A nanobody against ribosomal protein eS24

A glutamate stands out from a loop of the target, small ribosomal subunit protein eS24 from the Asgard group of archaea, offering the starting nanobody both a charged side chain and a stretch of open backbone. All structures and binding changes described here are computed from predicted interfaces, not measured.

Target sequence: MKIKVVEKKTNVLLDRLEVSFIVESEKETPKRLEVRSKLAALINYDENLVIIKGIHQETGNRKSKGMAHAYKTVDNLKHVEPEYLIKRNTPKAPKEKE

Starting nanobody: EVQLLESGGGEVQPGGSLRLSCAASGFTIGTNTMSWYRQAPGKQREWVSTIKSSGNTDYAESVKGRFTISRDNAKNTLYLQMSSLRAEDTAVYYCAKLFLGFGPDGYPYYEPYYWGQGTLVTVKP

Folding the sequences together gives this model.
């Protein structure tokens, strides 16, 4: 999986980085949390403070376009981001048989 | 695929030193909050030390002044330098990648979601 950052824009009103990116995957549909981790490293933000808004697969070229928000603080992320996006970017607890 | 591989454990005498290593793959240590935990026989896993993406460190009271957490971002490797080891430090030591969560009241907390297999440290009585 390769990620290319297309555009970064600082939203000063919301104090966040807004990122457009492309994911190139030869074998598998990109997983949100794997994309989140790789993107955070590319933009040098704390992975826990990066929210993937969406990843949309393009027909016919094995590329997906995506959008993300990145924050400097936990408080700002919690205040600004909708809860459903936070949940989408939260790993599920490992399931145990009990 | 996140993987964490601990190494460097072994037997030491009281007062001895060891350096534990944790090789990480599938993510970048430098942009994450990382911790060491340990589990002594018959006890619950307990927190030992944390290094944040900023480089800020924190330690459990029982190990302050004796243990040092560090990382090498070029090697994507986390370390725990242990000195002045005591019998109560005998445990399996685990490297963990922490994830930020929010409780029912919206309070932030960090949870160890990904673990290594652990490396055994035995301090002889």
């Amino acid at each position: 999986m390769k990620i290319k950052v297309v555009e970064k824009k600082t939203n000063v009103l919301l104090d966040r980085l807004e990122v457009s990116f492309i994911v190139e995957s030869e074998k598998e549909t990109p997983k949100r949390l794997e994309v989140r981790s790789k993107l955070a490293a590319l933009i040098n933000y704390d992975e826990n403070l990066v929210i993937i808004k969406g990843i949309h697969q393009e027909t016919g070229n094995r590329k997906s376009k995506g959008m993300a928000h990145a924050y400097k603080t936990v408080d700002n992320l919690k205040h600004v981001e909708p809860e459903y996006l936070i949940k989408r970017n939260t790993p599920k607890a490992p399931k145990e048989k009990e | 695929e996140v993987q964490l591989l601990e190494s460097g454990g072994g037997e030491v005498q009281p007062g001895g030193s060891l350096r534990l290593s944790c090789a990480a793959s599938g993510f970048t240590i430098g942009t994450n909050t990382m911790s060491w935990y340990r589990q002594a026989p018959g006890k619950q896993r307990e927190w030992v030390s944390t290094i944040k993406s900023s480089g800020n460190t924190d330690y459990a009271e029982s190990v302050k002044g004796r243990f040092t957490i560090s990382r090498d971002n070029a090697k994507n490797t986390l370390y725990l330098q242990m000195s002045s080891l005591r019998a109560e430090d005998t445990a399996v030591y685990y490297c963990a990648k922490l994830f930020l969560g929010f409780g029912p009241d919206g309070y932030p907390y960090y949870e160890p979601y990904y673990w290594g297999q652990g490396t055994l440290v035995t301090v002889k009585p």

Numbering runs sequentially along each chain, not by an antibody scheme. The glutamate is target Glu47, which forms a salt bridge with binder Lys97 and hydrogen bonds with binder Asn32 and the backbone of binder Thr31. Beside it, target Asp46 bonds to Ser53 in the binder's CDR2, and target Asn48 to the CDR3 backbone. CDR3 also covers a helical patch around target Val74 and the target's Thr90 to Pro94 segment.

The first candidate changes the binder by Thr33Val, Ser54Asn and Tyr107Thr, and is predicted to bind better. In CDR1, Val33 grazes target Asp46, as the threonine did, and now Asn48 too. Binder positions 54 and 107 make no lasting contact, and binder Leu98 loses its backbone hydrogen bond to target Asn48. The contacts do not explain the gain, but all three changes enter the running best.

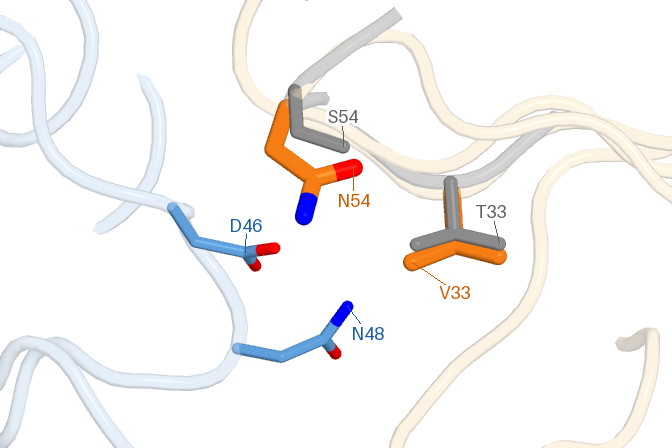
Thr33Val and Ser54Asn are shown with target Asp46 and Asn48, with old side chains gray, new ones orange and target residues blue. Only one of the repeated predictions is pictured each time, with dashes for its possible hydrogen bonds; some don't hold up in repeat predictions, and the text doesn't count them.

Thr31Asp, Phe99Glu and Leu100His together bring a large predicted loss, with no reliable pose. In the running best, these positions lie against target Asn44 and Tyr45, Thr90 and Pro91, and Asn48 and Val74, respectively. Polar replacements probably spoil that packing, and Asp31 may be repelled by the target's acidic loop.

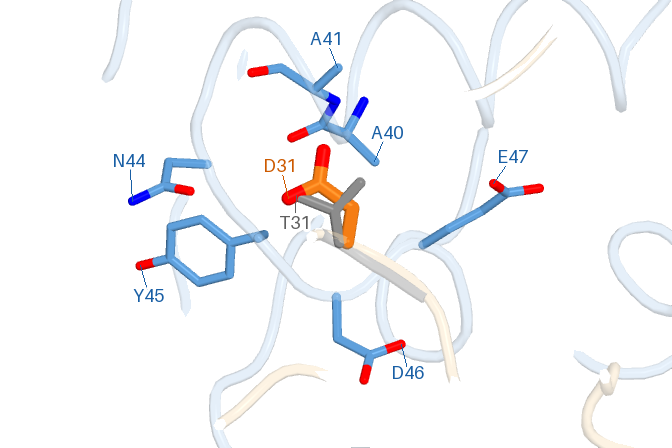
Thr31Asp is overlaid on the earlier pose beside target Asn44 to Glu47.

With Asn32Asp and Gly103Asp, predicted binding is far weaker, and the nanobody cannot be placed with confidence. Binder Gly103 has no steady contact to lose, but Asn32 bonds to target Glu47. Aspartate would replace that hydrogen bond donor with a like charge, a plausible cause that this pair does not isolate.

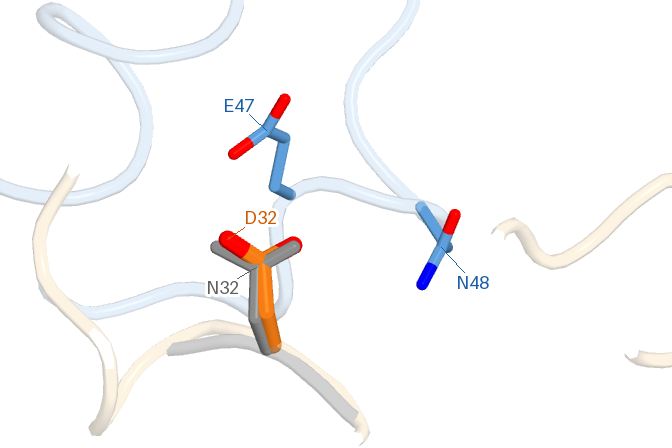
Asn32Asp is overlaid on the earlier pose beside target Glu47 and Asn48.

Asn54Asp with Gly103Ser leaves predicted binding about the same. Neither the CDR2 position nor the CDR3 position holds the target before or after, and the running best stands.

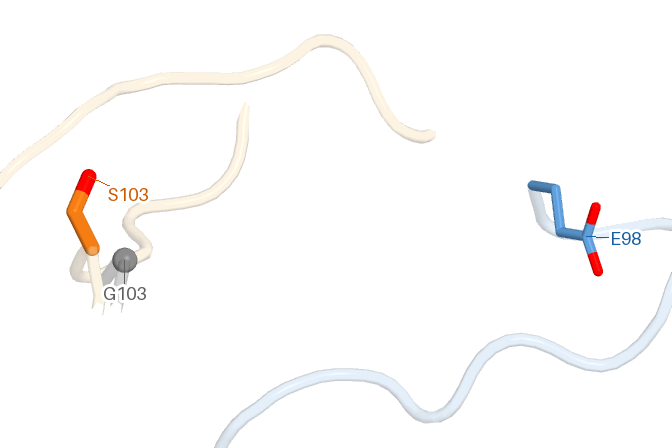
Gly103Ser is shown with target Glu98.

A candidate carrying Phe102Lys, Tyr110Arg and Glu111Asp in CDR3 is predicted to bind much worse and has no dependable pose. Binder Phe102 had rested on target Val74, Leu77, Lys78 and Ile86, a largely hydrophobic patch likely to suit a charged lysine poorly. Binder Tyr110 had lain against target Asn48, so its replacement may also matter, while Glu111 had no stable partner.

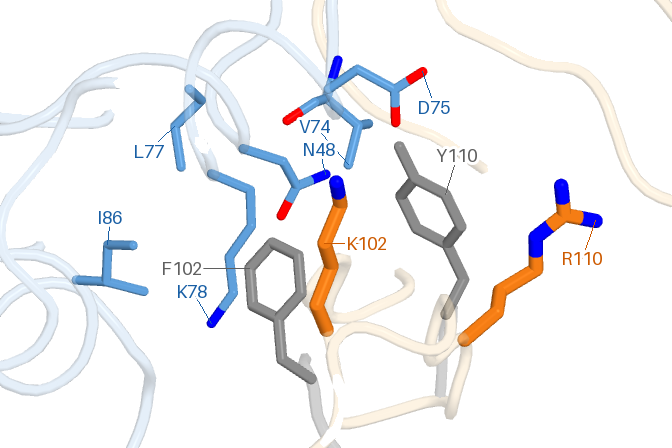
Phe102Lys and Tyr110Arg are overlaid on the earlier pose near target Asn48, Val74, Leu77, Lys78 and Ile86.

Tyr110Leu with Tyr113Phe is predicted to impair binding. Binder Phe113 extends its contact from target Pro91 through Pro94, and the Leu98 hydrogen bond returns. However, Leu110 only brushes target Asn48, binder Phe99 leaves target Thr90, and binder Phe102 leaves target Leu77. The looser packing across CDR3 may outweigh the additions.

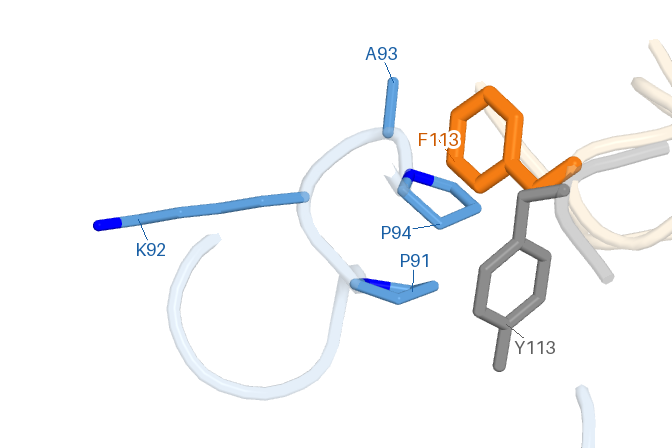
Tyr113Phe is shown with target Pro91 to Pro94.

Lys52Tyr alone gives a predicted loss. Neither side chain at this CDR2 position steadily touches the target, so the contacts offer no explanation.

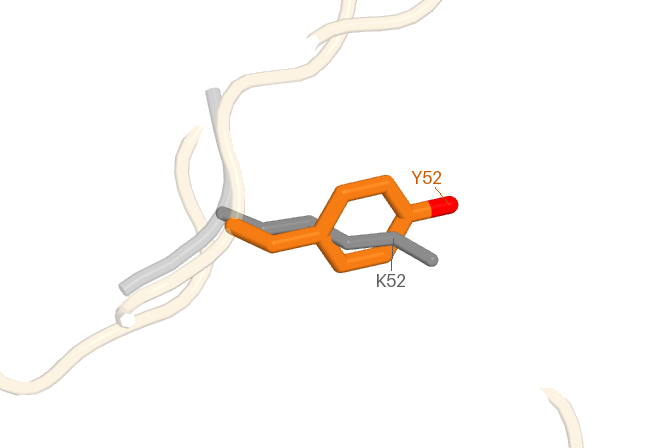
Lys52Tyr is shown, with no target residue near enough to draw.

Gly103Ser by itself makes no appreciable difference to predicted binding. The serine forms no lasting contact, although binder Tyr113 gains a hydrogen bond to the backbone of target Lys92. The running best is unchanged.

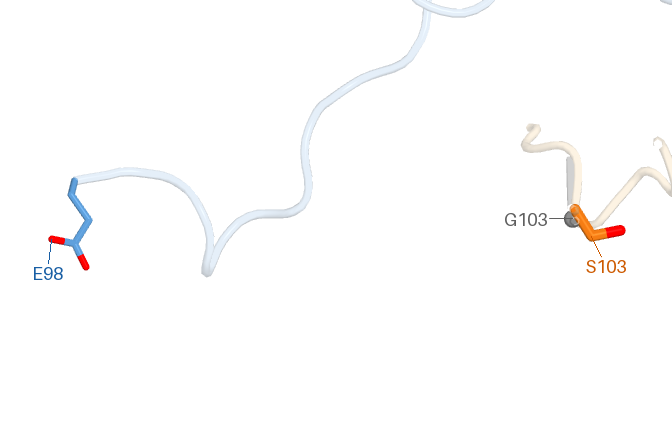
Gly103Ser appears with target Glu98.

Pairing Phe99His with Gly103Ser also leaves predicted binding level, and the pair is not adopted. Histidine keeps the contact with target Pro91 but gives up Thr90, and the same Tyr113 bond appears. A smaller, more polar ring seems adequate against the proline here.

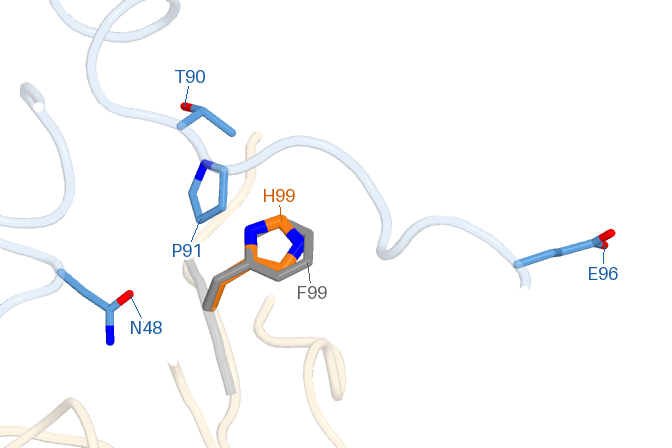
Phe99His is shown with target Asn48, Thr90, Pro91 and Glu96.

Asn32Lys, Val33His and Tyr110Trp are predicted to impair binding severely, and no trustworthy pose emerges. The old residues bonded to target Glu47, grazed Asp46 and Asn48, and leaned on Asn48, respectively. Lysine might seem a good match for glutamate, but all three replacements are larger and may crowd this loop.

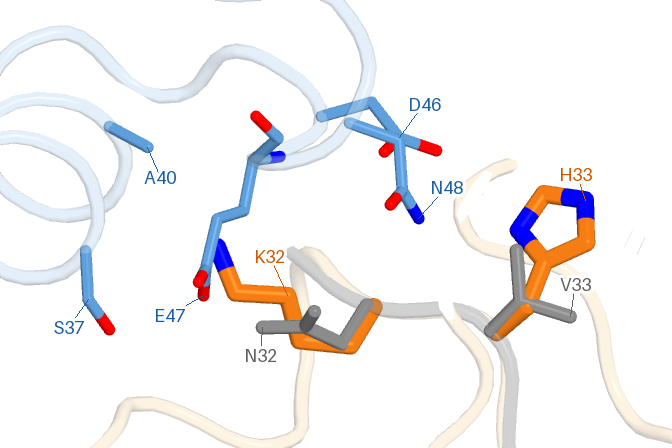
Asn32Lys and Val33His are overlaid on the earlier pose near target Asp46, Glu47 and Asn48.

Thr31Ile with Gly103Ser yields a predicted gain. Ile31 keeps the backbone bond to target Glu47 and the contacts with Asn44 and Tyr45, and it reaches Ala40 and Ala41 on the target helix, while binder Thr28 eases off Ala41. Since Gly103Ser alone was neutral, the credit probably belongs to isoleucine covering the alanine methyl groups. Both changes join the running best.

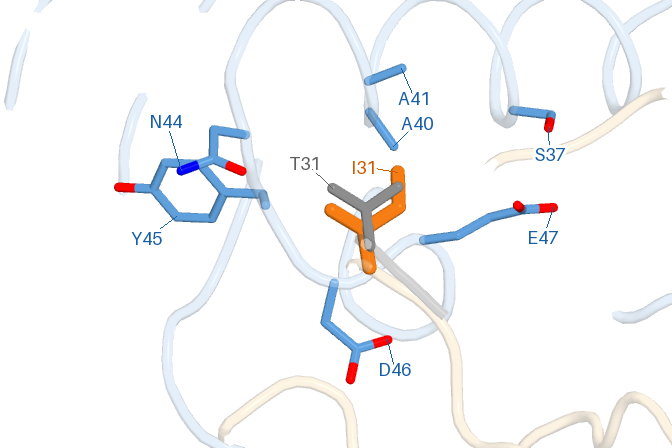
Thr31Ile is shown with target Ala40, Ala41, Asn44, Tyr45 and Glu47.

Asn32Tyr alone makes predicted binding far weaker, leaving no credible pose. The small amide had both packed against target Glu47 and bonded to it. A bulky ring probably cannot fit that space or reproduce the bond's geometry.

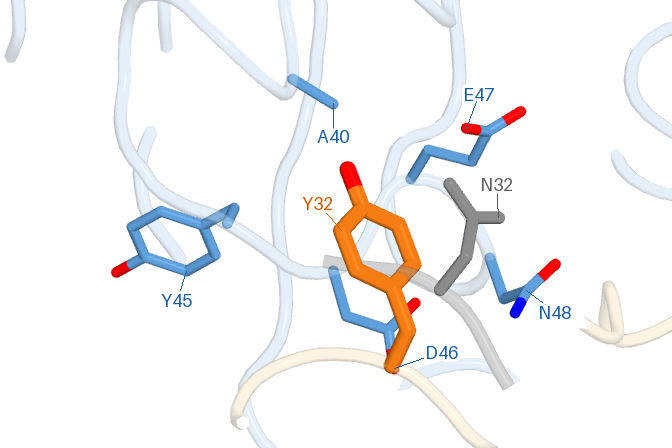
Asn32Tyr is overlaid on the earlier pose near target Tyr45 to Asn48.

The combination of Ile31Thr, Phe99His and Thr107Tyr is predicted to bind worse. Thr31 loses the target's two alanines, His99 loses target Thr90, and binder Phe102 slips off target Leu77, while Tyr107 makes no steady contact. Binder Tyr110 settles back onto target Asn48. Because His99 was tolerated earlier, losing the isoleucine is a likely contributor.

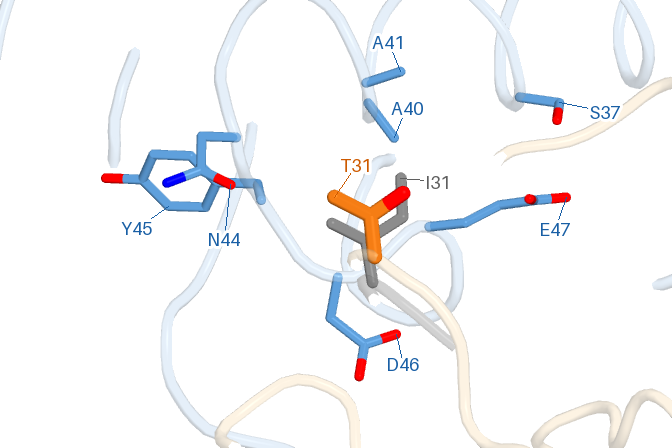
Ile31Thr is shown with target Ala40, Ala41, Asn44, Tyr45 and Glu47.

Thr28Asn with Tyr110Arg produces a large predicted loss and no reliable pose. Binder Thr28 had only skimmed target Ala41, and Tyr110 target Asn48 and Val74, so these light contacts hardly explain the size of the loss. Arg110 has now appeared in two severe losses, though never alone.

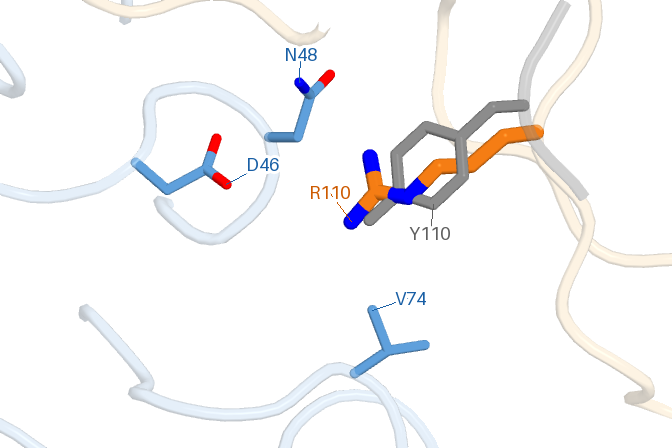
Tyr110Arg is shown with target Asp46, Asn48 and Val74.

Gly101Tyr, a single change in CDR3, is predicted to improve binding. Where glycine made no lasting contact, tyrosine lies against target Thr90 and Ala93 and hydrogen bonds to the backbone of Pro91. Binder Phe99 gives up target Thr90, but a ring offering both packing and a polar bond appears to more than compensate. The running best takes Tyr101.

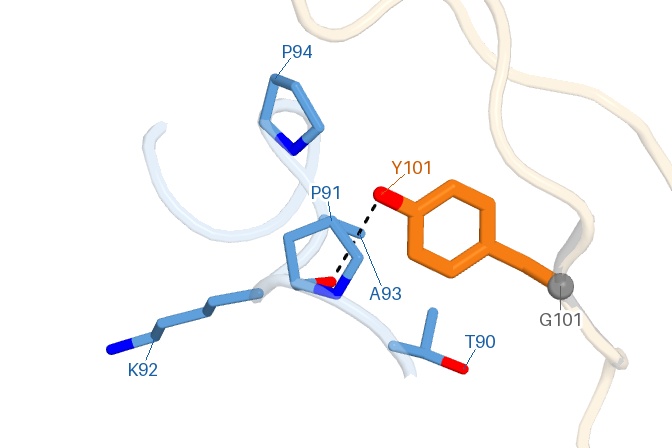
Gly101Tyr is shown with target Thr90 to Pro94.

Predicted binding is weaker with Phe27Ser and Phe102Trp. Trp102 keeps the helical patch and adds target Leu77, whereas Ser27 loses faint contacts with target Ser37 and Glu47. Binder Asn32 no longer packs against Glu47, and binder Tyr101 shifts its bond from target Pro91 to Lys92. Phe27 may support the shape of CDR1, or tryptophan may displace CDR3, and this pair cannot separate the two.

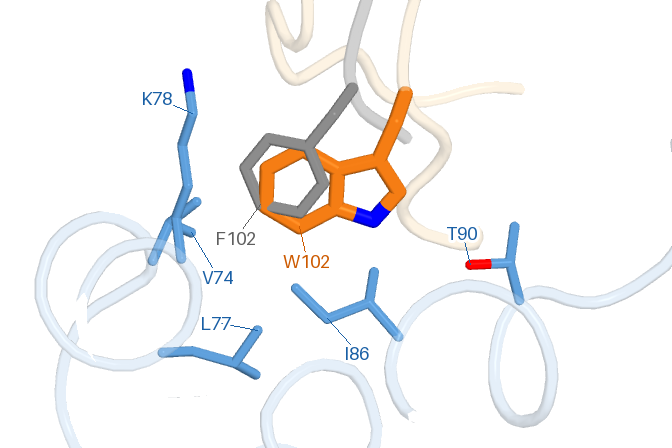
Phe102Trp is shown with target Val74, Leu77, Lys78 and Ile86.

Val33Ser, Phe102Gln and Tyr113Glu together are predicted to bind much worse, with no convincing pose. Polar side chains replace a valine near target Asn48, a ring on target Val74, Lys78 and Ile86, and a ring on target Pro91. Lost hydrophobic packing is a reasonable inference, though no single change can be blamed.

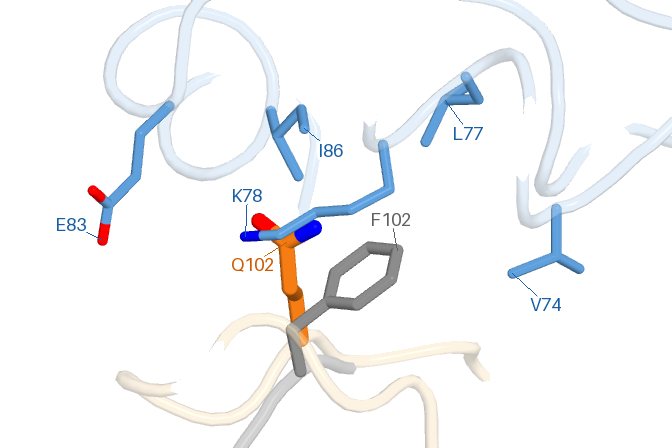
Phe102Gln is overlaid on the earlier pose near target Val74, Leu77, Lys78 and Ile86.

Ile31Thr, Val33Thr and Tyr101Gly bring a large predicted loss. Thr31 again releases target Ala40 and Ala41, Gly101 forfeits the tyrosine's packing and hydrogen bond, and Thr33 brushes target Asp46 instead of Asn48. Binder Tyr113 spreads onto target Lys92 and Ala93, apparently too little to make up the difference.

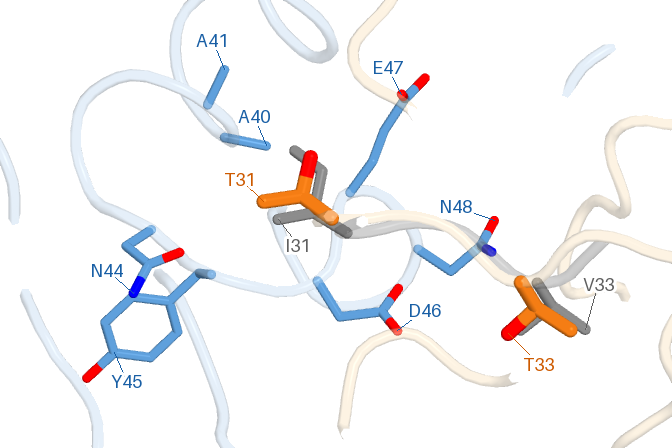
Ile31Thr and Val33Thr are shown with target Ala40, Ala41 and Asn44 to Asn48.

The best design overall is the candidate that introduced Gly101Tyr, which also carries Thr31Ile, Thr33Val, Ser54Asn, Gly103Ser and Tyr107Thr. It is predicted to bind far better than the start, and its interface is modelled with confidence.

Final nanobody: EVQLLESGGGEVQPGGSLRLSCAASGFTIGINVMSWYRQAPGKQREWVSTIKSNGNTDYAESVKGRFTISRDNAKNTLYLQMSSLRAEDTAVYYCAKLFLYFSPDGTPYYEPYYWGQGTLVTVKP

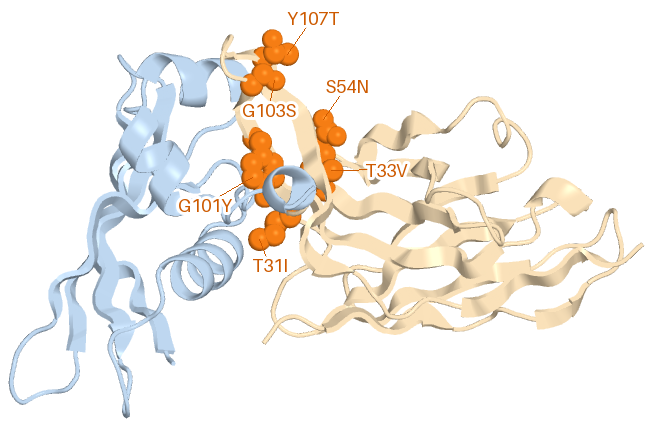
The final complex is shown with the target pale blue, the binder pale orange and side chains that differ from the start as orange spheres.

The predictions favor a binder with a close polar fit to the target's Asp46 to Asn48 loop and hydrophobic packing on either side. At the loop, that means a small amide at binder position 32 and Lys97 for target Glu47, Ser53 for target Asp46, and the backbones of Leu98 and Leu100 for target Asn48. On the flanks, they favor isoleucine at 31 against the target's helical alanines, tyrosine at 101 along target Thr90 to Ala93, and phenylalanine at 102 on the target's Val74 patch. Rings at binder positions 99 and 113 cover target Pro91, with histidine apparently tolerable at 99.

The predictions disfavor tyrosine at binder position 32 and, for unclear reasons, at 52. On the weaker evidence of combined changes, they also argue against charge at 31 or 32, charged or strongly polar replacements for the CDR3 packing residues, and replacing binder Phe27 or Tyr110.